User: I want to learn what makes a nanobody better against a DUF1659 domain-containing protein from Bacillota. Here are the sequences, each chain numbered sequentially from its first residue.
Target: MAMENVKEKLALKLELDGGMVNGKQKILSKTFSQIKTTADDGNLHTAAKTIANLQQKSLLKVQKVETTTLINQ
Starting nanobody: QVQLVESGGGLVQPGGSLRLSCVASGFTDKFNALNWFRQAPGKEREFVAGVIYDIDITYYADSVKGRFTVSRDDAKNTVYLQMNSLKPEDTGVYYCKRSDIYTGSFLWGQGTQVTVSS

Co-folded model of the target and the binder:
Amino acid sequence: MAMENVKEKLALKLELDGGMVNGKQKILSKTFSQIKTTADDGNLHTAAKTIANLQQKSLLKVQKVETTTLINQ
Amino acid sequence: QVQLVESGGGLVQPGGSLRLSCVASGFTDKFNALNWFRQAPGKEREFVAGVIYDIDITYYADSVKGRFTVSRDDAKNTVYLQMNSLKPEDTGVYYCKRSDIYTGSFLWGQGTQVTVSS
Repeated sequence: MAMENVKEKLALKLELDGGMVNGKQKILSKTFSQIKTTADDGNLHTAAKTIANLQQKSLLKVQKVETTTLINQ
Repeated sequence: QVQLVESGGGLVQPGGSLRLSCVASGFTDKFNALNWFRQAPGKEREFVAGVIYDIDITYYADSVKGRFTVSRDDAKNTVYLQMNSLKPEDTGVYYCKRSDIYTGSFLWGQGTQVTVSS
């Protein structure tokens, strides 16, 4: 019996440095949904760096969030 | 010969709409990103909105999010910037920049004037 997994969704999440606000570091989160599930991790990270640079903010964290449906055939 | 040509600028009242076009000719395969920038008199060029083709992500400066939309027509080698709910602060010369985000190669267009005034 073989499992058949279906990648349903992929999202790219960025955490950007928002600077100091009232003496505390502000973390800005940006999420890009509906990315093709076949996207290469290297390309995703390069895109995240590019977007952060355009926002003129330091990139603190890059996450790939996948949703996969598990199907038992 | 490789060229980027912006068009669609003009004079519009606050609250109005314009659609800018950036048409590329002479090549397309190397450049995987297009970004719109604008420059008001006496200020530096600032990022407005963009797209990275190969992962199909669009992204926006906070000042235009919800009002501007990037779209594309790959058959025509064109990227559009739909600008709605225009404000006087949106006045400036709008440029498209095509680039390869992996190598850093880039090309600027010549710009199109957008004026938002009563």
How does the starting design sit on the target?

Reply: Mostly through greasy contacts. The binder's framework residues Phe37 and Phe47 rest against the target's Leu54, and Tyr59 in CDR2 covers Phe32, Ile51 and Leu54. Further along CDR2, Ile52 meets Ala47 and Ile51, Ile55 meets Leu44, and Ile57 sits against Phe32 and Ile35. In CDR3, Ile101 touches Thr46 and Ala47, while Tyr102 touches Asn43 and Thr46. The backbone of binder Tyr60 hydrogen-bonds to target Gln55, and binder Lys65 lies near target Lys30, two like charges. The structures are models, and each effect on binding comes from a computed score for the interface, not from an experiment.

User: The first step combines N35E in CDR1, I57F in CDR2 and I101S in CDR3. Asn35 only grazes Leu54; Ile57 and Ile101 make the contacts you describe. Would this set strengthen how the binder grips the target?

Reply: No, the prediction is a much weaker grip, so the parent stays as it is. The model offers no trustworthy placement for the new side chains, so their contacts can't be read. The set puts a charge beside greasy Leu54 and a small polar serine where isoleucine was, which plausibly hurts, but the three effects can't be separated.

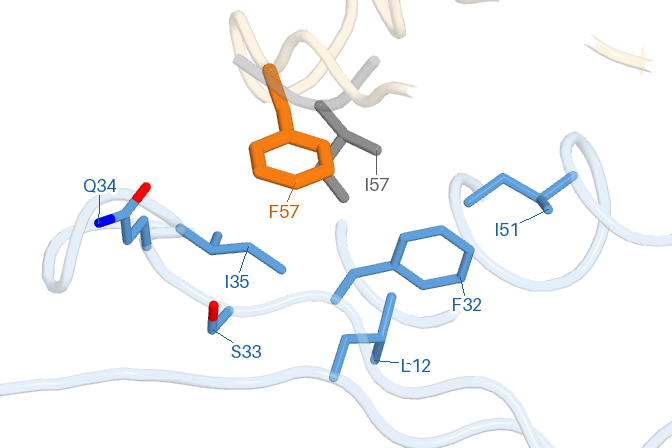
Close-up of I57F near target residues Phe32, Ile35 and Ile51, with the old side chain gray, the new one orange and the target's residues blue. Only one of the repeated predictions is pictured each time, with dashes for its possible hydrogen bonds; the text counts only contacts that most of the models share.

User: Next is I52S alone, in CDR2. Ile52 rests on Ala47 and Ile51. With I52S, is binding to the target tightened or loosened?

Reply: Seemingly neither; the predicted change is negligible, and the parent keeps Ile52. Ser52 just grazes Ala47. Around it, Asp54 gains contact with Asn43, and Ile55 reaches Ile35 and Asn43, while Tyr102 lets go of Asn43. Perhaps these shifts make up for the greasy contact that serine gives away.

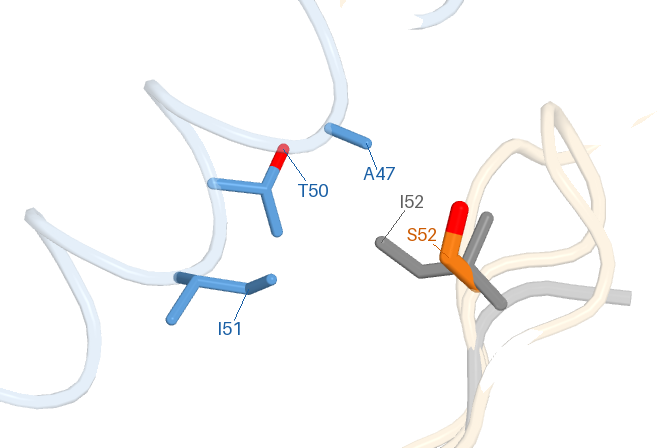
Close-up of I52S beside target residues Ala47, Thr50 and Ile51.

User: This step joins I55L and Y59N in CDR2 with Y102K in CDR3. Ile55 touches Leu44, Tyr59 covers Phe32, Ile51 and Leu54, and Tyr102 touches Asn43 and Thr46. Assess whether the triple variant is likely to gain or lose affinity for the target.

Reply: Likely to gain affinity, by prediction, so all three mutations carry forward into a new parent. Leu55 keeps Leu44 and adds Ile35. Asn59 keeps only Ile51 from the greasy trio but gains a hydrogen bond to Gln55. Lys102 merely skims Asn43 and Thr46. The better-placed leucine may help, though nothing here isolates it from the other two.

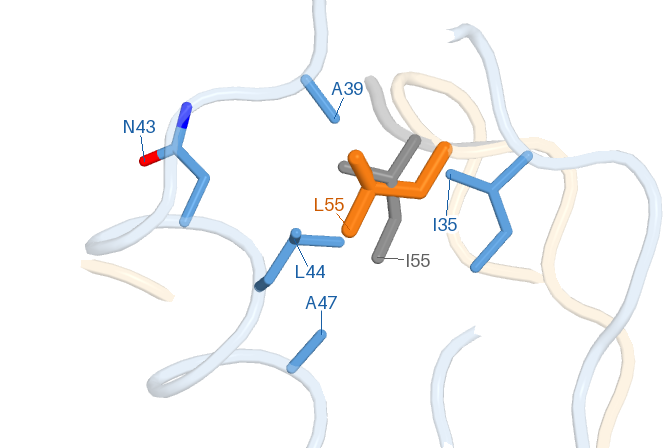
Close-up of I55L among target residues Ile35, Ala39, Asn43, Leu44 and Ala47.

User: Now N59K, at the CDR2 position just changed. Asn59 touches Ile51 and hydrogen-bonds to Gln55. Would N59K strengthen how the binder grips the target?

Reply: No, it is predicted to weaken the grip severely, and the parent keeps Asn59. The modelled pose is too uncertain to say where Lys59 goes. A likely reason is that a full positive charge is poorly suited to a spot lined by Ile51 and Leu54, with the target's own Lys30 not far off.

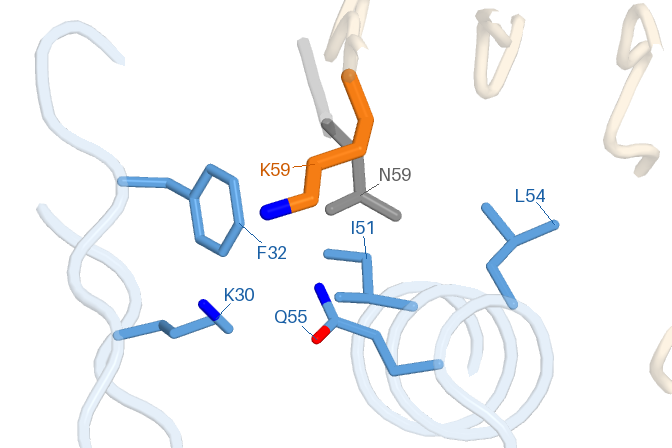
Close-up of N59K near target residues Lys30, Phe32, Ile51, Leu54 and Gln55.

User: The same position, but greasy this time: N59L, replacing the asparagine that touches Ile51 and bonds to Gln55. With N59L, is binding to the target tightened or loosened?

Reply: Loosened, by the look of the prediction, so Asn59 stays in the parent. Leu59 touches both Phe32 and Ile51, but its side chain can't hydrogen-bond, and the neighbouring Tyr60 backbone also loses its bond to Gln55. The extra greasy contact probably doesn't repay those polar losses.

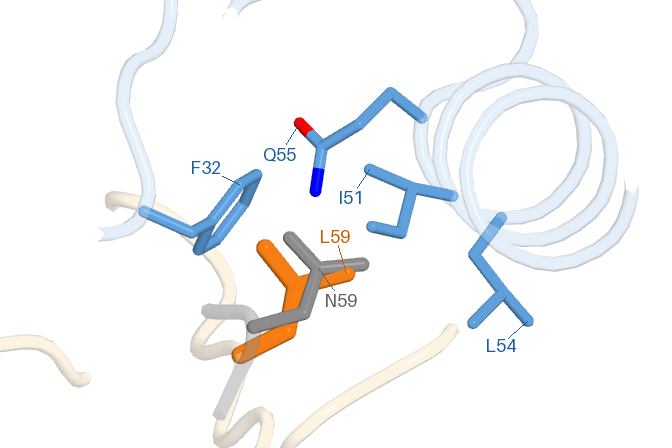
Close-up of N59L with target residues Phe32, Ile51, Leu54 and Gln55.

User: One residue back in CDR2 is T58M. Thr58 only brushes Phe32. Assess whether the T58M variant is likely to gain or lose affinity for the target.

Reply: Likely to gain affinity, according to the prediction, and Met58 enters the parent. Yet Met58 brushes Phe32 just as lightly as threonine does, so the contacts don't explain the improvement.

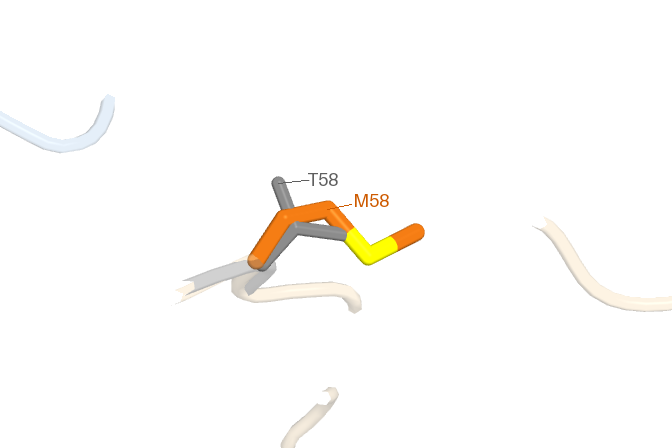
Close-up of T58M, with no target residue close enough to be drawn.

User: Back to position 52 with I52T. In this parent, Ile52 rests on Ala47. Would I52T strengthen how the binder grips the target?

Reply: No, the predicted grip is far weaker, and Ile52 remains. No dependable pose emerges, so Thr52 can't be assigned contacts. Threonine is more polar than isoleucine, but polarity alone is a poor explanation, because serine is roughly neutral here in the starting design. The two tests have different parents, which may matter.

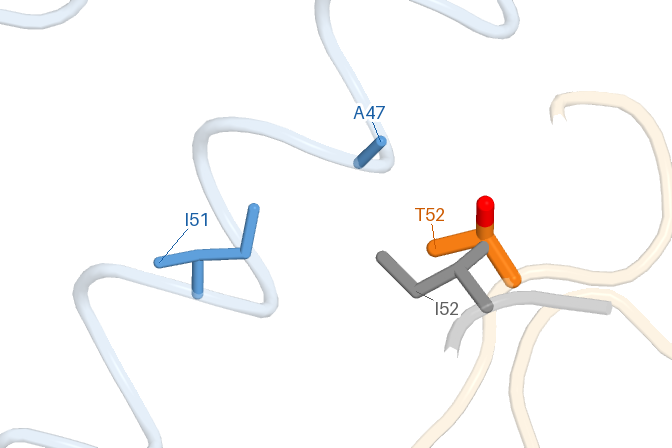
Close-up of I52T beside target residues Ala47 and Ile51.

User: Now a large aromatic in CDR2, N59W, again replacing the asparagine that touches Ile51 and bonds to Gln55. With N59W, is binding to the target tightened or loosened?

Reply: Loosened, and by a wide margin in the prediction; the parent keeps Asn59. Trp59 covers Phe32, Ile51 and Leu54, and Leu55 picks up Ala39. But the bonds to Gln55 from residue 59 and from the Tyr60 backbone both disappear, and binder Arg72 comes near target Lys36, positive against positive. Tryptophan's bulk may be forcing this rearrangement, at more cost than its contacts return.

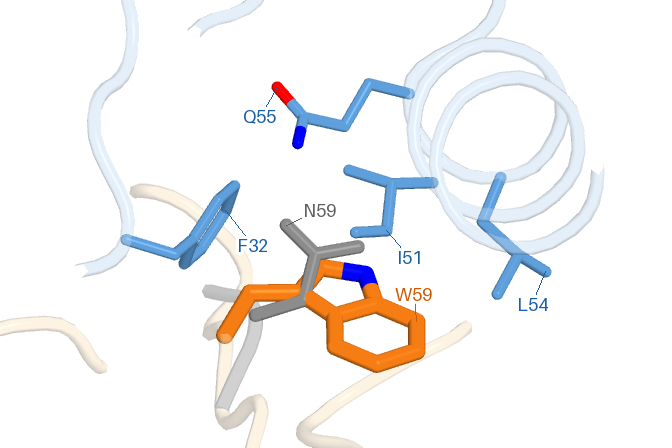
Close-up of N59W with target residues Phe32, Ile51, Leu54 and Gln55.

User: This step takes F31W in CDR1, I57A in CDR2 and K102L in CDR3 together. Phe31 has no steady contact, Ile57 sits on Phe32 and Ile35, and Lys102 skims Asn43. Assess whether the triple variant is likely to gain or lose affinity for the target.

Reply: Likely to lose affinity, and heavily, so the predictions leave the parent unchanged. The variant's own pose is unreliable, and new contacts can't be named. Alanine is much smaller than isoleucine and would probably leave Phe32 and Ile35 less well covered, but the share of each mutation is unknown.

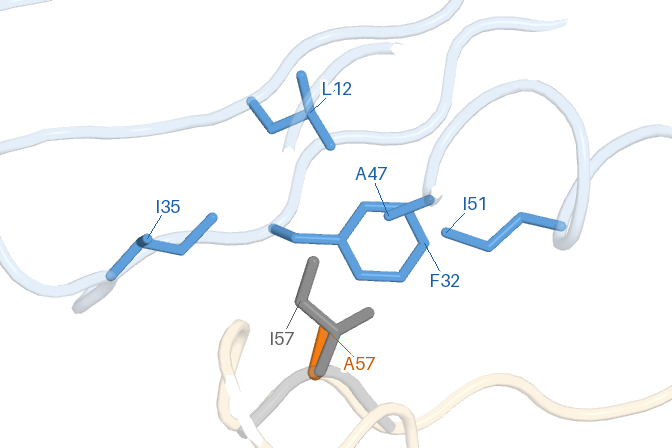
Close-up of I57A, laid onto the earlier design's pose, near target residues Phe32, Ile35 and Ile51.

User: Now F31L by itself, at the CDR1 position with no steady target contact. Would F31L strengthen how the binder grips the target?

Reply: No, predicted binding stays roughly where it is, and Phe31 remains in the parent. Leu31 does settle against Asn43 and Thr46. Both of those are polar, so a greasy side chain probably gains little from them.

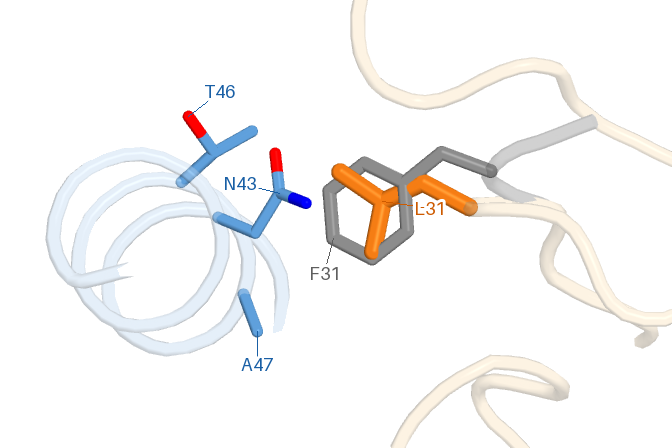
Close-up of F31L near target residues Asn43, Thr46 and Ala47.

User: The next set is I52Y and N59E in CDR2 with I101L in CDR3. Ile52 rests on Ala47, Asn59 touches Ile51 and bonds to Gln55, and Ile101 touches Thr46, Ala47 and Thr50. With all three, is binding to the target tightened or loosened?

Reply: Loosened, and strongly, if the prediction holds; none of the three is kept. The model can't place this interface with confidence. Glu59 brings a charge to the greasy surroundings of Ile51 and Leu54, a plausible problem, but the set doesn't show which mutation does the damage.

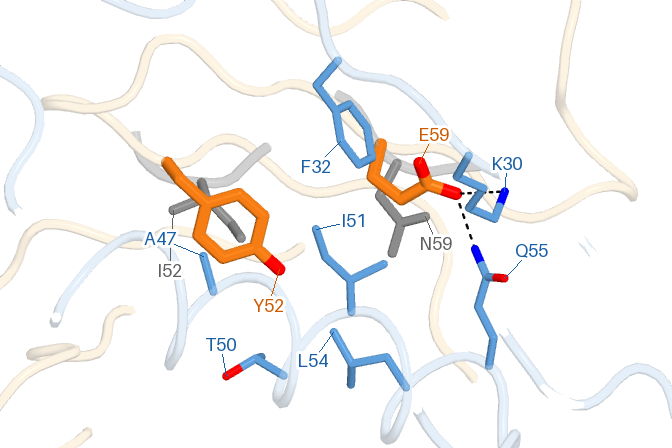
Close-up of N59E and I52Y among target residues Ala47, Thr50, Ile51, Leu54 and Gln55.

User: Here D56G and N59Y in CDR2 come with D100P in CDR3. Asp56 and Asp100 have no steady contact with the target, while Asn59 touches Ile51 and bonds to Gln55. Assess whether this variant is likely to gain or lose affinity for the target.

Reply: Likely to lose affinity, the prediction says, so the parent holds. Tyr59 reaches Ile51 and Leu54 but gives up asparagine's bond to Gln55; Gly56 and Pro100 still touch nothing steadily. Glycine loosens a backbone and proline stiffens it, so altered loop shapes may contribute, though the contacts can't settle that.

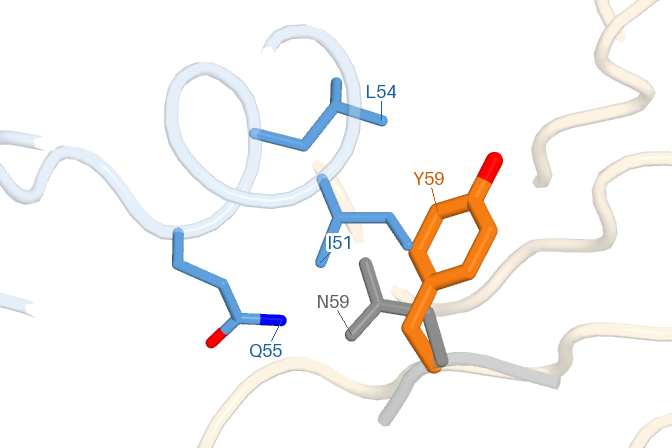
Close-up of N59Y with target residues Ile51, Leu54 and Gln55.

User: A single CDR2 mutation again: I52F, where isoleucine rests on Ala47. Would I52F strengthen how the binder grips the target?

Reply: No, it is predicted to weaken the grip, and Ile52 stays. Phe52 touches more of the target, namely Ala47, Thr50 and Ile51, and Leu55 gains Ala39 and Asn43. Against that, Ile101 loses Thr50, and binder Arg72 again nears target Lys36. The larger ring may be pushing its neighbours into a less favourable arrangement.

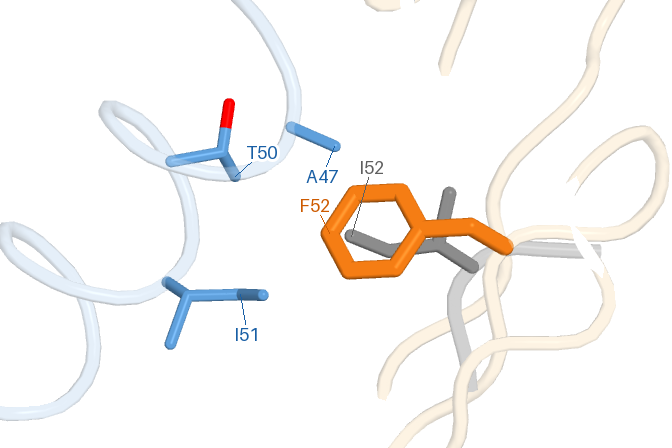
Close-up of I52F beside target residues Ala47, Thr50 and Ile51.

User: This step pairs F31Y and N35F in CDR1 with I57K in CDR2. Phe31 has no steady contact, Asn35 grazes Leu54, and Ile57 sits on Phe32 and Ile35. With this set, is binding to the target tightened or loosened?

Reply: Loosened, by a large predicted margin, and the parent is unchanged. The new contacts are too uncertain to describe. Lys57 would bring a positive charge to a greasy patch with target Lys30 and Lys36 in the same region, which probably hurts, but the CDR1 mutations may share the blame.

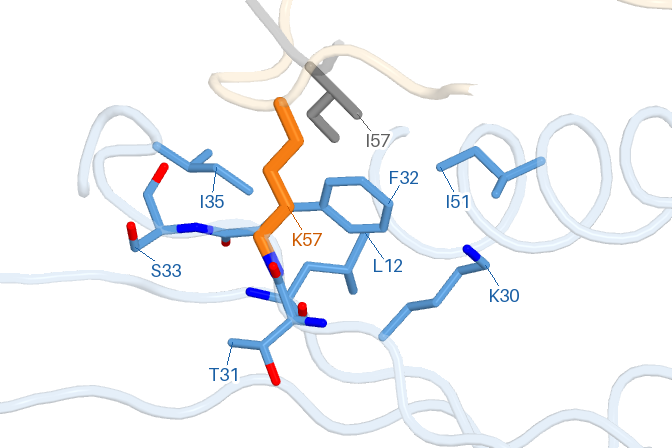
Close-up of I57K, laid onto the earlier design's pose, near target residues Lys30, Phe32, Ile35 and Ile51.

User: Next, M58T and N59Y in CDR2 join I101L in CDR3. Met58 brushes Phe32, Asn59 touches Ile51 and bonds to Gln55, and Ile101 touches Thr46, Ala47 and Thr50. Assess whether this variant is likely to gain or lose affinity for the target.

Reply: Likely to gain affinity, by prediction, so Thr58, Tyr59 and Leu101 all enter the parent; the first two restore the starting residues. Tyr59 again covers Phe32, Ile51 and Leu54, while Thr58 brushes Phe32 and Leu101 only lightly meets Thr46 and Thr50. The broad aromatic contact is a plausible source of the gain, but the three mutations arrive together.

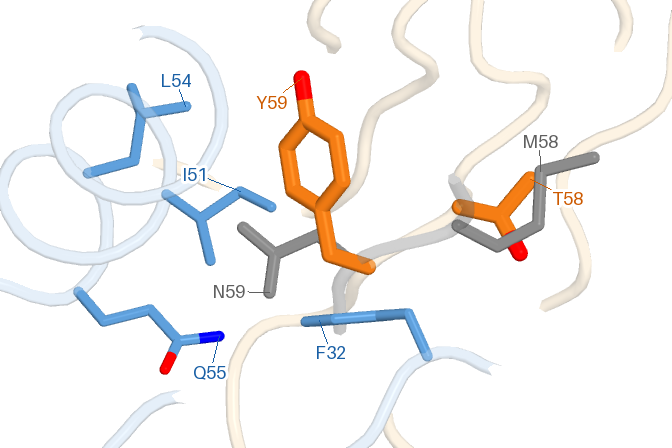
Close-up of N59Y and M58T with target residues Phe32, Ile51, Leu54 and Gln55.

User: And L55M, I57V and T58M, all in CDR2? Leu55 touches Leu44, Ile57 sits on Phe32 and Ile35, and Thr58 brushes Phe32. Would this set strengthen how the binder grips the target?

Reply: No, the predicted grip is weaker, and all three are left out. Met55 touches Asn43, Leu44 and Ala47, Val57 keeps Phe32 and Ile35, and Met58 still only brushes Phe32. The contacts look as good as before or better, so they don't explain the loss. Met58, helpful alone beside Asn59, doesn't rescue this set beside Tyr59.

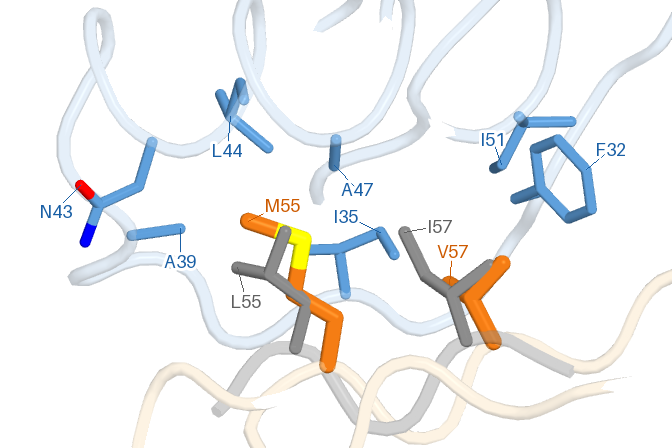
Close-up of L55M and I57V among target residues Phe32, Ile35, Asn43, Leu44 and Ala47.

User: Which design comes out best, and how does it differ from the start?

Reply: The best is the parent from the step that brings in Thr58, Tyr59 and Leu101. It differs from the start by I55L, I101L and Y102K, and is predicted to bind far better, with moderate confidence in its modelled interface.
Final nanobody: QVQLVESGGGLVQPGGSLRLSCVASGFTDKFNALNWFRQAPGKEREFVAGVIYDLDITYYADSVKGRFTVSRDDAKNTVYLQMNSLKPEDTGVYYCKRSDLKTGSFLWGQGTQVTVSS

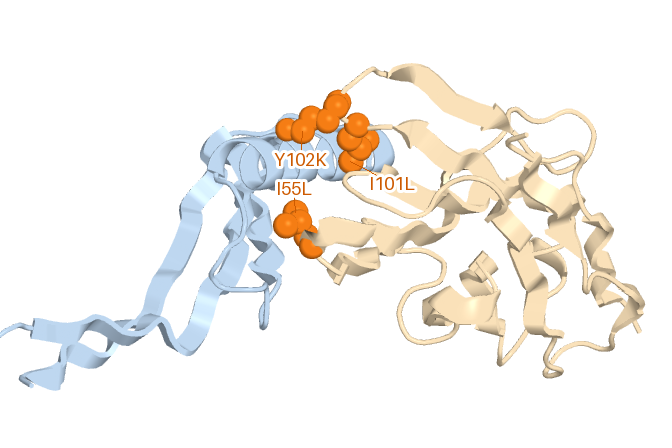
The whole final complex, with the target pale blue, the binder pale orange and the side chains that differ from the start as orange spheres.

User: So what does this target want from a binder?

Reply: The predictions favor a greasy CDR2 surface with a few polar contacts at its edges. Binder Phe37, Phe47 and Tyr59 gather around target Leu54, with Tyr59 also covering Phe32 and Ile51. At position 59, lysine, leucine and tryptophan each lose when tried alone, and glutamate sits in a losing set. Tyrosine appears in one losing set and one winning set, so its neighbours matter. In the final model the Tyr60 backbone keeps its bond to Gln55, which both leucine and tryptophan at 59 give up.

Position 52 favors isoleucine, against Ala47 and Ile51: phenylalanine and threonine lose, and serine is neutral only in the starting design. Leucine at 55, against Leu44, belongs to a winning set. Isoleucine at 57 covers Phe32 and Ile35, and every set that replaces it loses, though it is never tested alone.

At the edges, final-model Lys102 hydrogen-bonds to Asn43 and Asp54 forms a salt bridge with Lys36, so polar or negative side chains look suitable there. Position 31 tolerates phenylalanine or leucine. The evidence at 58 and 101 is mixed.

What to avoid, on these predictions, is charge in the greasy centre, oversized rings at 52 or 59, and more positive charge near Lys30 and Lys36. Added contact alone is no guarantee: tryptophan at 59 and phenylalanine at 52 both touch more of the target and still fare worse.